Student: Which surface of the target, an RNA 2',3'-cyclic phosphodiesterase from Gemmatimonadota, does this 66-residue minibinder cover?

The target sequence is MRLFIAINPPAAVRQLIHDGTASIRESGLPARWVDTDHLHLTLKFLGEVREQRLQAVKDALLEAAAGCPPFELRLEGVGAFPSLRRPRVIWLGVEATLPLRALKHDVEHAFARLGIDRASRAFHPHLTLGRARDQAQAGEFRELERLAARVEVRGGFEVQSVDLMRSRLGPGGTRYSVEASARFEADE

The starting binder is MSLEELFELFKSRRWFERLKRYYEDAKRDFEKAGGKGENPEEARRVLEELEELVAALEEYLKRRSQ

Predicted starting complex, target first:
């Protein structure tokens, strides 16, 4: 099973992002755009996981979530990896607030105890909007920086859970499903 | 987020203990880097603010347990 840990925005927030980034999608850039229903913030890729380990993965997710308060996720501007001039991934940024960084740390800690390596790269929270097509050249993205600067997506949502996600390749492309959800405990 | 907002968010022992673990690990990683990280001045600044928050929360929770 191909698994990852993510925060899924509410449908209204996904729609707000979709509408606010339309100019980039409609620009003719040589990219494949993520389905609005698939917008998410990835916390950790787990890779290929044997079904026998699925319960241990769910338990680690619960352990990671147990120390996290509900918190505000704050949307930022459009960027790209490795850069807006040479994009492979086009994304909407998320503010790396202390609660979000602490949750990422607890996810890494819980899955390291299962023998899943810690991420080697710094955490740059984002929602993937699209990916450059394999044959696209950097010069075909010359307008991206100007288009990105015009995007004024504002807002966020309260994060109350973290999800275990499954991805599956099929004839219609990648499909996602929620395999488990760990709600943050209220502490009144 | 302001320090006041963060204090209010983390003033439960359960949430504080995880925040404290994050702080201690981040401090250790900064010290191991020896000032050679991507942005050491900003990293130091962030750690100093986090240390202030952790110290305030630790004192608050200590008083509640007495």
């Amino acid at each position: 099973m191909r698994l990852f840990i993510a925060i899924n925005p509410p449908a209204a927030v996904r729609q707000l992002i979709h509408d606010g980034t339309a100019s980039i999608r409609e620009s003719g850039l040589p990219a494949r755009w993520v389905d609005t229903d698939h917008l998410h913030l990835t916390l950790k890729f787990l890779g290929e996981v044997r079904e026998q380990r699925l319960q241990a993965v769910k338990d680690a997710l619960l352990e990671a979530a147990a120390g996290c308060p509900p918190f505000e996720l704050r949307l930022e501007g459009v960027g790209a990896f490795p850069s807006l001039r040479r994009p492979r991934v086009i994304w909407l940024g998320v503010e790396a607030t202390l609660p979000l960084r602490a949750l990422k740390h607890d996810v890494e800690h819980a899955f390291a105890r299962l023998g899943i390596d810690r991420a080697s790269r710094a955490f740059h929270p984002h929602l993937t909007l699209g990916r450059a097509r394999d044959q696209a050249q950097a010069g075909e993205f010359r307008e991206l920086e100007r288009l990105a600067a015009r995007v004024e997506v504002r807002g966020g949502f309260e994060v109350q859970s973290v999800d275990l996600m499954r991805s599956r390749l099929g004839p219609g492309g990648t499909r996602y499903s929620v395999e488990a959800s760990a709600r943050f405990e209220a502490d009144e | 987020m302001s320090l006041e907002e963060l204090f209010e968010l983390f003033k439960s022992r359960r949430w504080f203990e995880r925040l404290k673990r994050y702080y201690e690990d981040a401090k250790r990683d900064f010290e191991k880097a020896g000032g050679k990280g991507e942005n050491p001045e900003e990293a130091r600044r962030v750690l100093e603010e986090l240390e202030e928050l952790v110290a305030a929360l630790e004192e608050y929770l200590k008083r509640r347990s007495q």

Tutor: It covers the target helix running from Leu98 to His109, a neighbouring stretch from Glu63 to Pro70, and the tail around Glu185 and Asp187. Leucine and prolines make part of this surface nonpolar, with charged residues around them. All structures and binding outcomes here are computed, not measured.

Student: For the first step, I claim that R14Y binds better than the starting design. Do you agree?

Tutor: I disagree; it is predicted to bind far worse. The binder's Arg14, in helix 2, forms a salt bridge with the target's Glu185. Tyrosine has no positive charge to offer, and the variant cannot be placed reliably on the target.

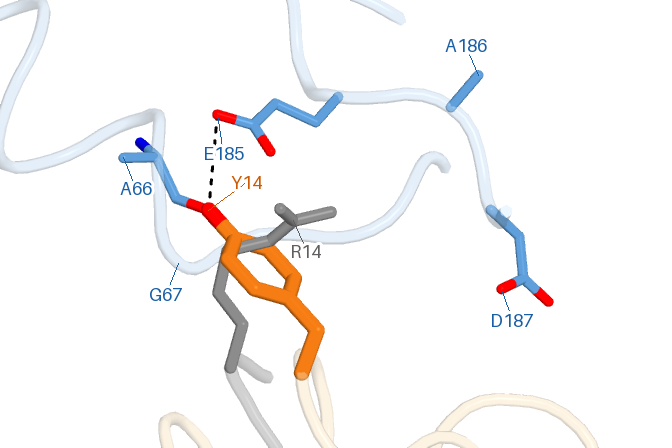
R14Y near the target's Glu185 and Asp187, with the old side chain gray, the new one orange and target residues blue. Only one of the repeated predictions is pictured each time, with dashes for its possible hydrogen bonds; the description keeps to bonds found in a majority of the models.

Student: Does S12A make a better or a worse binder?

Tutor: A much worse one, by prediction. The binder's Ser12 lies in a loop and only grazes the target's Asp187, yet with alanine no dependable arrangement emerges. So faint a contact doesn't explain this, though the hydroxyl may help shape the loop.

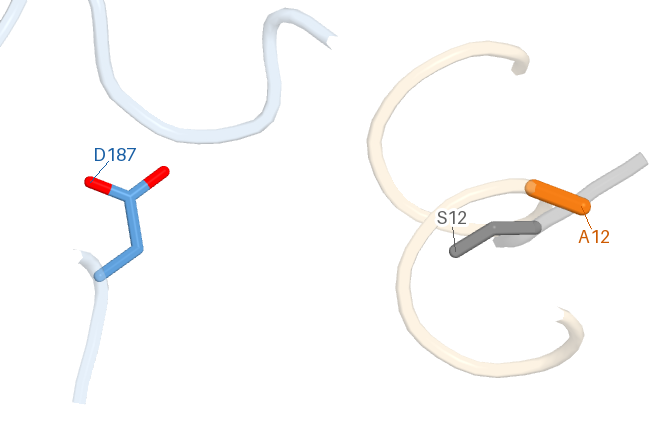
S12A beside the target's Asp187.

Student: Does R18H weaken the binder?

Tutor: Yes, it is modelled as weaker. The binder's Arg18, in helix 2, forms salt bridges with the target's Glu63 and Asp106 and hydrogen-bonds to the Glu63 backbone. Histidine still rests against Gly67 and Asp106 and hydrogen-bonds to the latter, but the salt bridges go, probably because it is shorter and mostly neutral. A new hydrogen bond from the binder's Arg14 to the target's Ala66 backbone apparently cannot compensate.

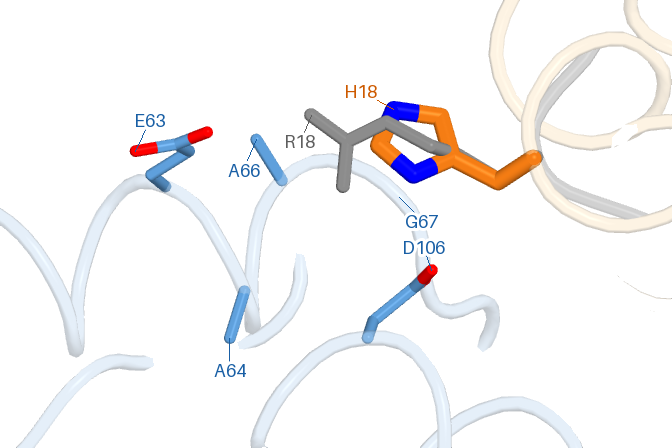
R18H among the target's Glu63, Gly67 and Asp106.

Student: Compared with the running best, does Y22F improve binding?

Tutor: Yes, predicted binding improves, and Y22F joins the running best. The binder's Tyr22, in helix 2, lies against the target's Leu98, Arg101, Ala102 and His105. Phenylalanine keeps these contacts except Leu98, which the binder's Leu19 also leaves. Meanwhile the binder's Glu38 reaches the target's Ala122, and its Glu42 pairs with the target's Arg101. Dropping the hydroxyl may let the ring settle in a way that brings those partners together.

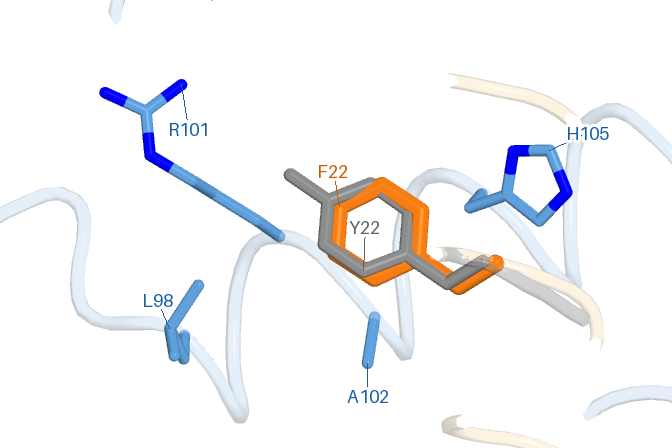
Y22F against the target's Leu98, Arg101, Ala102 and His105.

Student: Might R14L be expected to bind more poorly?

Tutor: Yes, far poorer binding is expected. Leucine gives up the salt bridge and merely brushes the target's Ala66, Gly67 and Glu185. The binder's Leu19 and Phe22 gain contact with the target's Leu98, but Arg18 loses its salt bridge to Glu63, and Glu38 leaves Ala122. Like tyrosine, an uncharged leucine seems ill suited to this acidic edge.

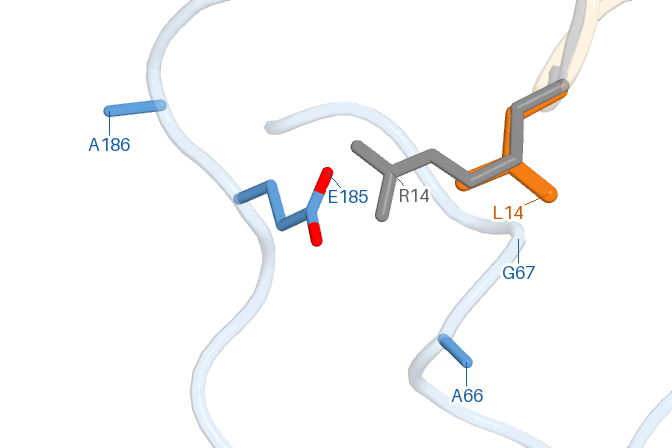
R14L near the target's Ala66, Gly67 and Glu185.

Student: Is R18Q an improvement?

Tutor: No, it is a large computed regression, with no trustworthy placement of the binder. Glutamine can donate hydrogen bonds, but presumably lacks the reach and charge that let arginine span the target's Glu63 and Asp106.

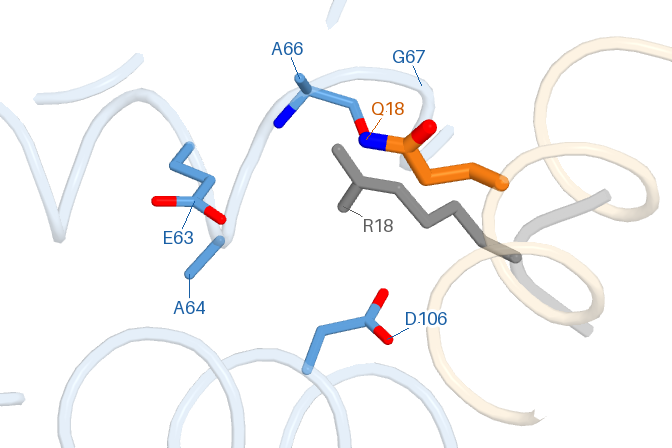
R18Q near the target's Glu63 and Asp106.

Student: My claim is that R21S beats the running best. Agree or disagree?

Tutor: Disagree; predicted binding is far worse. The binder's Arg21, in helix 2, forms a salt bridge with the target's Asp106 and both leans on and hydrogen-bonds to His109. Little serine hardly reaches His105. The binder's Arg18 also loses contacts with Glu63 and Asp106, and its Met1 leaves the target's Thr97, which suggests that Arg21 steadies more than its own neighbourhood.

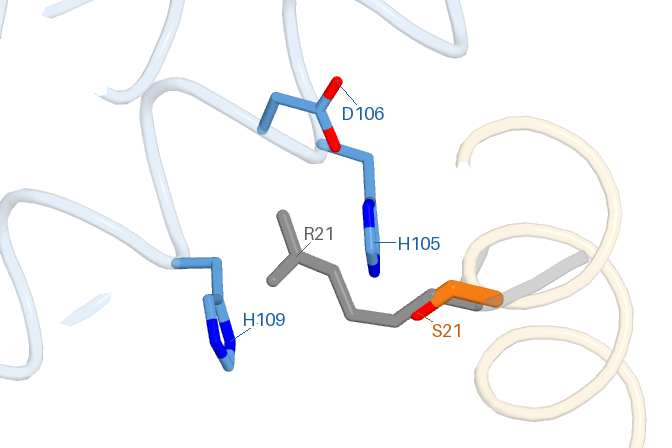
R21S facing the target's His105, Asp106 and His109.

Student: Is the binder better or worse with F10L?

Tutor: Far worse in the prediction, which finds no convincing bound arrangement. The binder's Phe10, in helix 1, sits against the target's Pro69 and Pro99. Aromatic faces pair well with proline rings, and leucine, although nonpolar, may be too small and the wrong shape.

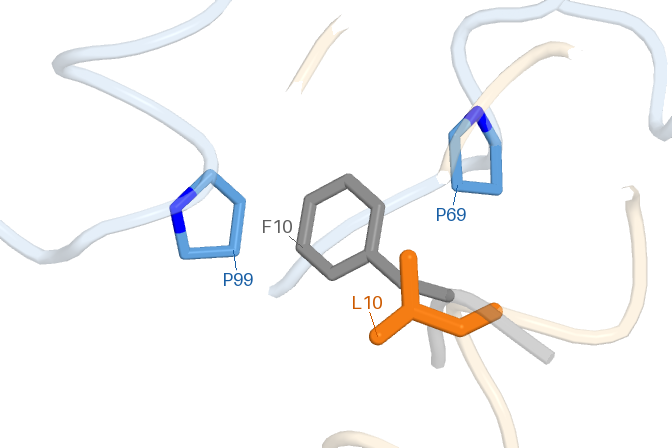
F10L beside the target's Pro69 and Pro99.

Student: Would E38I make it a weaker binder?

Tutor: Yes, much weaker as modelled. The binder's Glu38, in a loop, touches the target's Ala122 and hydrogen-bonds to its backbone. An isoleucine side chain cannot hydrogen-bond, and its branching may strain the loop. These are only inferences, since the variant's position on the target is uncertain.

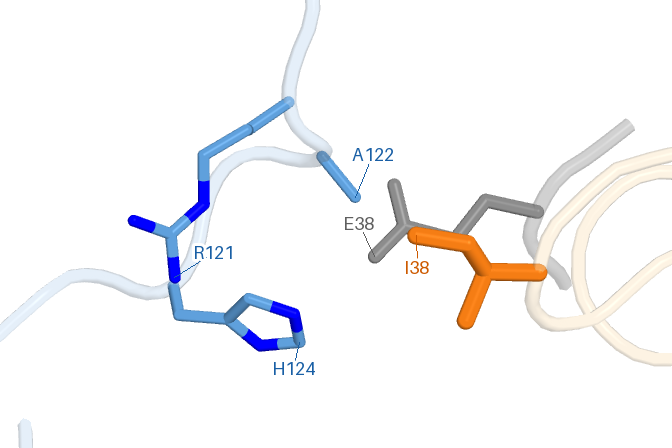
E38I, laid onto the earlier design's pose, near the target's Arg121, Ala122 and His124.

Student: Does F10G improve on the running best?

Tutor: No, predicted binding declines steeply, and the binder has no well-defined placement. Glycine removes the side chain that covers the target's Pro69 and Pro99, and it tends to loosen helices. Together with leucine, it suggests that this spot wants a broad ring.

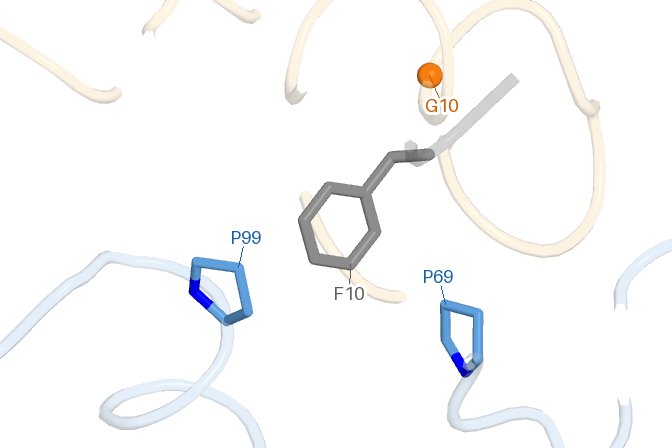
F10G beside the target's Pro69 and Pro99.

Student: Should we expect poorer binding from E5R?

Tutor: No, binding should be similar, and the running best stays. The binder's Glu5, in helix 1, forms a salt bridge with the target's Arg74, whereas arginine puts like charges close together. The tolerance suggests an exposed pair, where water screens the charges and long side chains can move aside.

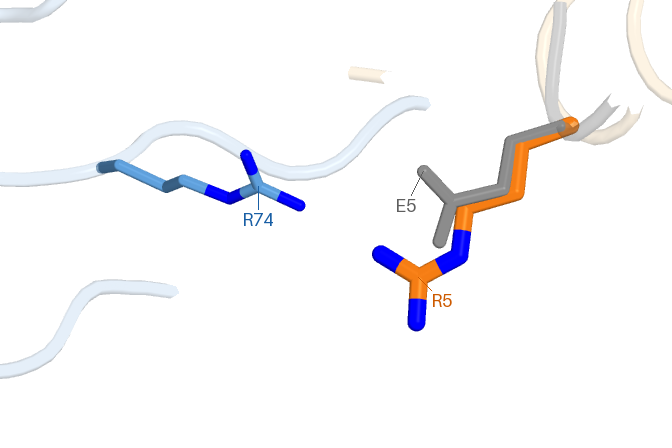
E5R next to the target's Arg74.

Student: Does F22M represent an improvement?

Tutor: No, a large predicted regression. Methionine keeps the target's Ala102 and His105 but loses Arg101, and the binder shifts. Its Trp15 gains the target's Pro99 and its Arg18 finds the backbone of Ala64 and Ala66, while its Leu6 leaves Pro99, and Leu9 and Phe10 leave Pro69. A rigid ring, as in tyrosine or phenylalanine, probably fixes the binder's position better than a flexible chain.

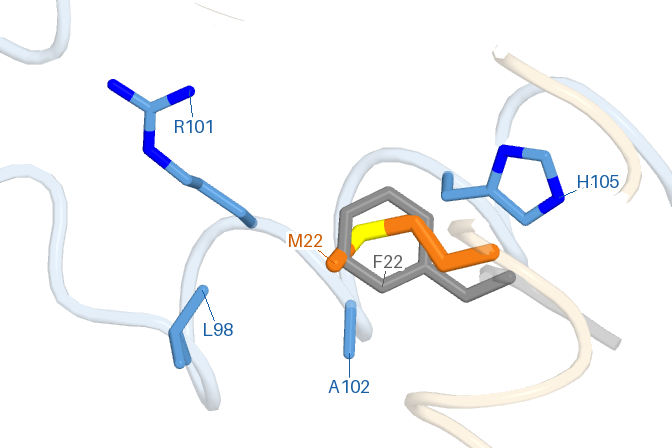
F22M by the target's Arg101, Ala102 and His105.

Student: Suppose I claim that W15P binds better than the running best. Do you agree?

Tutor: I agree, it is predicted to bind better, so it is carried forward alongside Y22F. The binder's Trp15 spreads over the target's Gly67 to Pro70, Ala186 and Asp187. Proline keeps only Pro69 and Asp187, while the binder's Arg14 now lies against Gly67. Shrinking contact doesn't itself explain a gain. Position 15 is near the start of helix 2, where proline is often tolerated, and it may stiffen that turn or make room for Arg14.

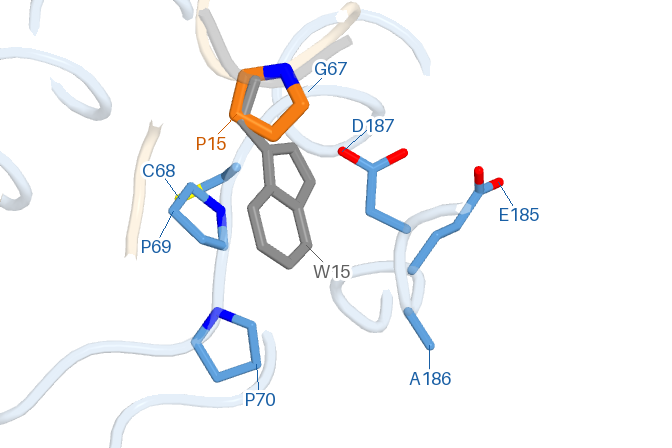
W15P near the target's Gly67, Pro69, Pro70 and Asp187.

Student: Which way does R21Q move binding?

Tutor: Sharply downward, in the prediction. Glutamine loses the target's Asp106 and His109 and only skims His105. The binder shifts, breaking its Arg18 salt bridge to Glu63 and its Glu38 contacts with Ala122. As with serine, polarity without arginine's length and charge appears insufficient.

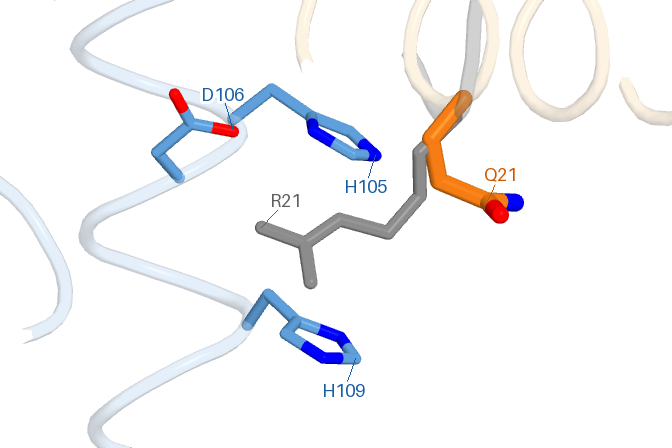
R21Q facing the target's His105, Asp106 and His109.

Student: Is the binder weaker with L53M?

Tutor: Yes, it is computed to be far weaker. The binder's Leu53, in helix 3, scarcely meets the target's Leu98, and methionine makes no lasting target contact. The binder's Leu19 and Phe22 gain Leu98, but Arg14 leaves Gly67, Arg18 loses its Glu63 salt bridge, and Glu38 no longer rests on Ala122. The effect is probably indirect, through the fit between the binder's helices.

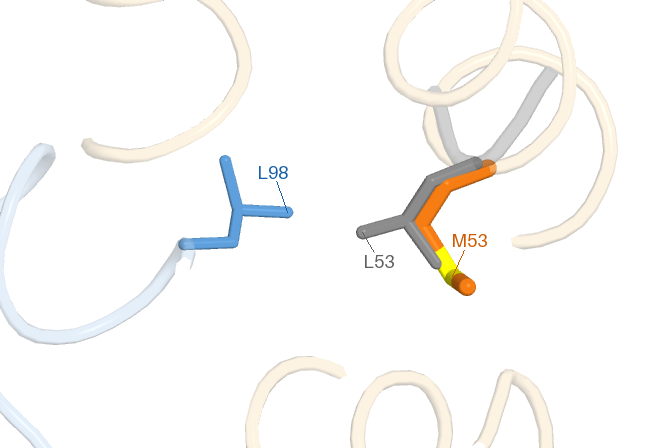
L53M near the target's Leu98.

Student: Against the running best, is binding improved by V46I?

Tutor: No, predicted binding is on a par, so the mutation is not kept. Both valine and isoleucine at this helix 3 position lie against the target's Arg101, so an extra carbon seems to fit without helping. The binder's Arg14 loses its salt bridge to Glu185, which cautions against blaming the earlier Arg14 results on that bridge alone.

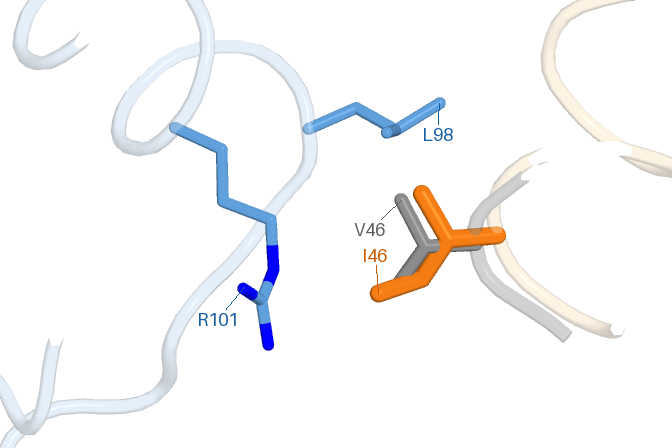
V46I beside the target's Leu98 and Arg101.

Student: Might R18L bind more poorly?

Tutor: Yes, much poorer binding is expected, and no credible bound arrangement appears. Leucine offers neither charge nor side-chain hydrogen bonds to the target's Glu63 and Asp106. Histidine, which keeps a hydrogen bond to Asp106, suffers less than glutamine or leucine, although its comparison is with the starting design.

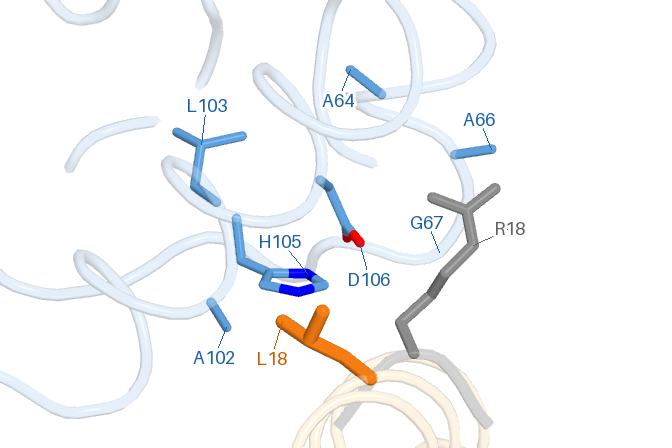
R18L near the target's Gly67, His105 and Asp106.

Student: Which design is best overall?

Tutor: The one carrying Y22F and W15P. It is predicted to bind far better than the start, and its modelled interface is well defined.

Its sequence is MSLEELFELFKSRRPFERLKRFYEDAKRDFEKAGGKGENPEEARRVLEELEELVAALEEYLKRRSQ

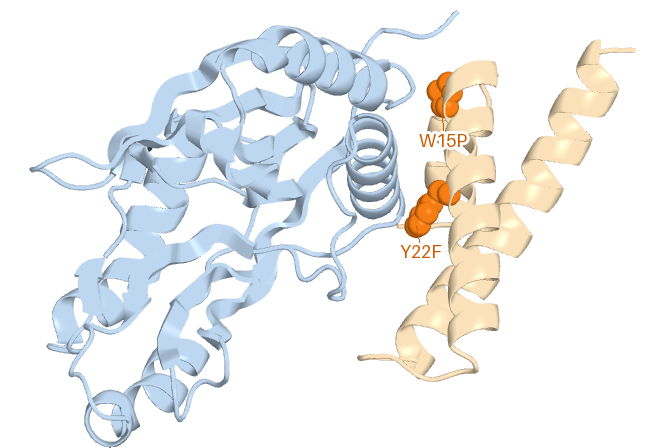
The final complex, with the target pale blue, the binder pale orange and the side chains that differ from the start as orange spheres.

Student: So what does this target want from a binder?

Tutor: The predictions favor a nonpolar centre with arginines beside it. The binder's Phe10, with Leu6 and Leu9, covers the patch formed by the target's Pro69, Leu98 and Pro99. Position 22 does best with a plain aromatic ring against Arg101, Ala102 and His105. Arginine is favored at binder positions 18 and 21, facing Glu63, Asp106 and His109, and at 14, near Gly67 and Glu185. At 15, proline is preferred to bulky tryptophan.

They also favor keeping the binder's Ser12, which hydrogen-bonds to the target's Asp187 in the final model, Glu38 beside the Ala122 backbone, and Leu53, despite its faint contact. Positions 5 and 46 tolerate the mutations tried. What the predictions disfavor is replacing those arginines with shorter or neutral residues, removing the rings at 10 and 22, or assuming that a residue with little target contact is free to change.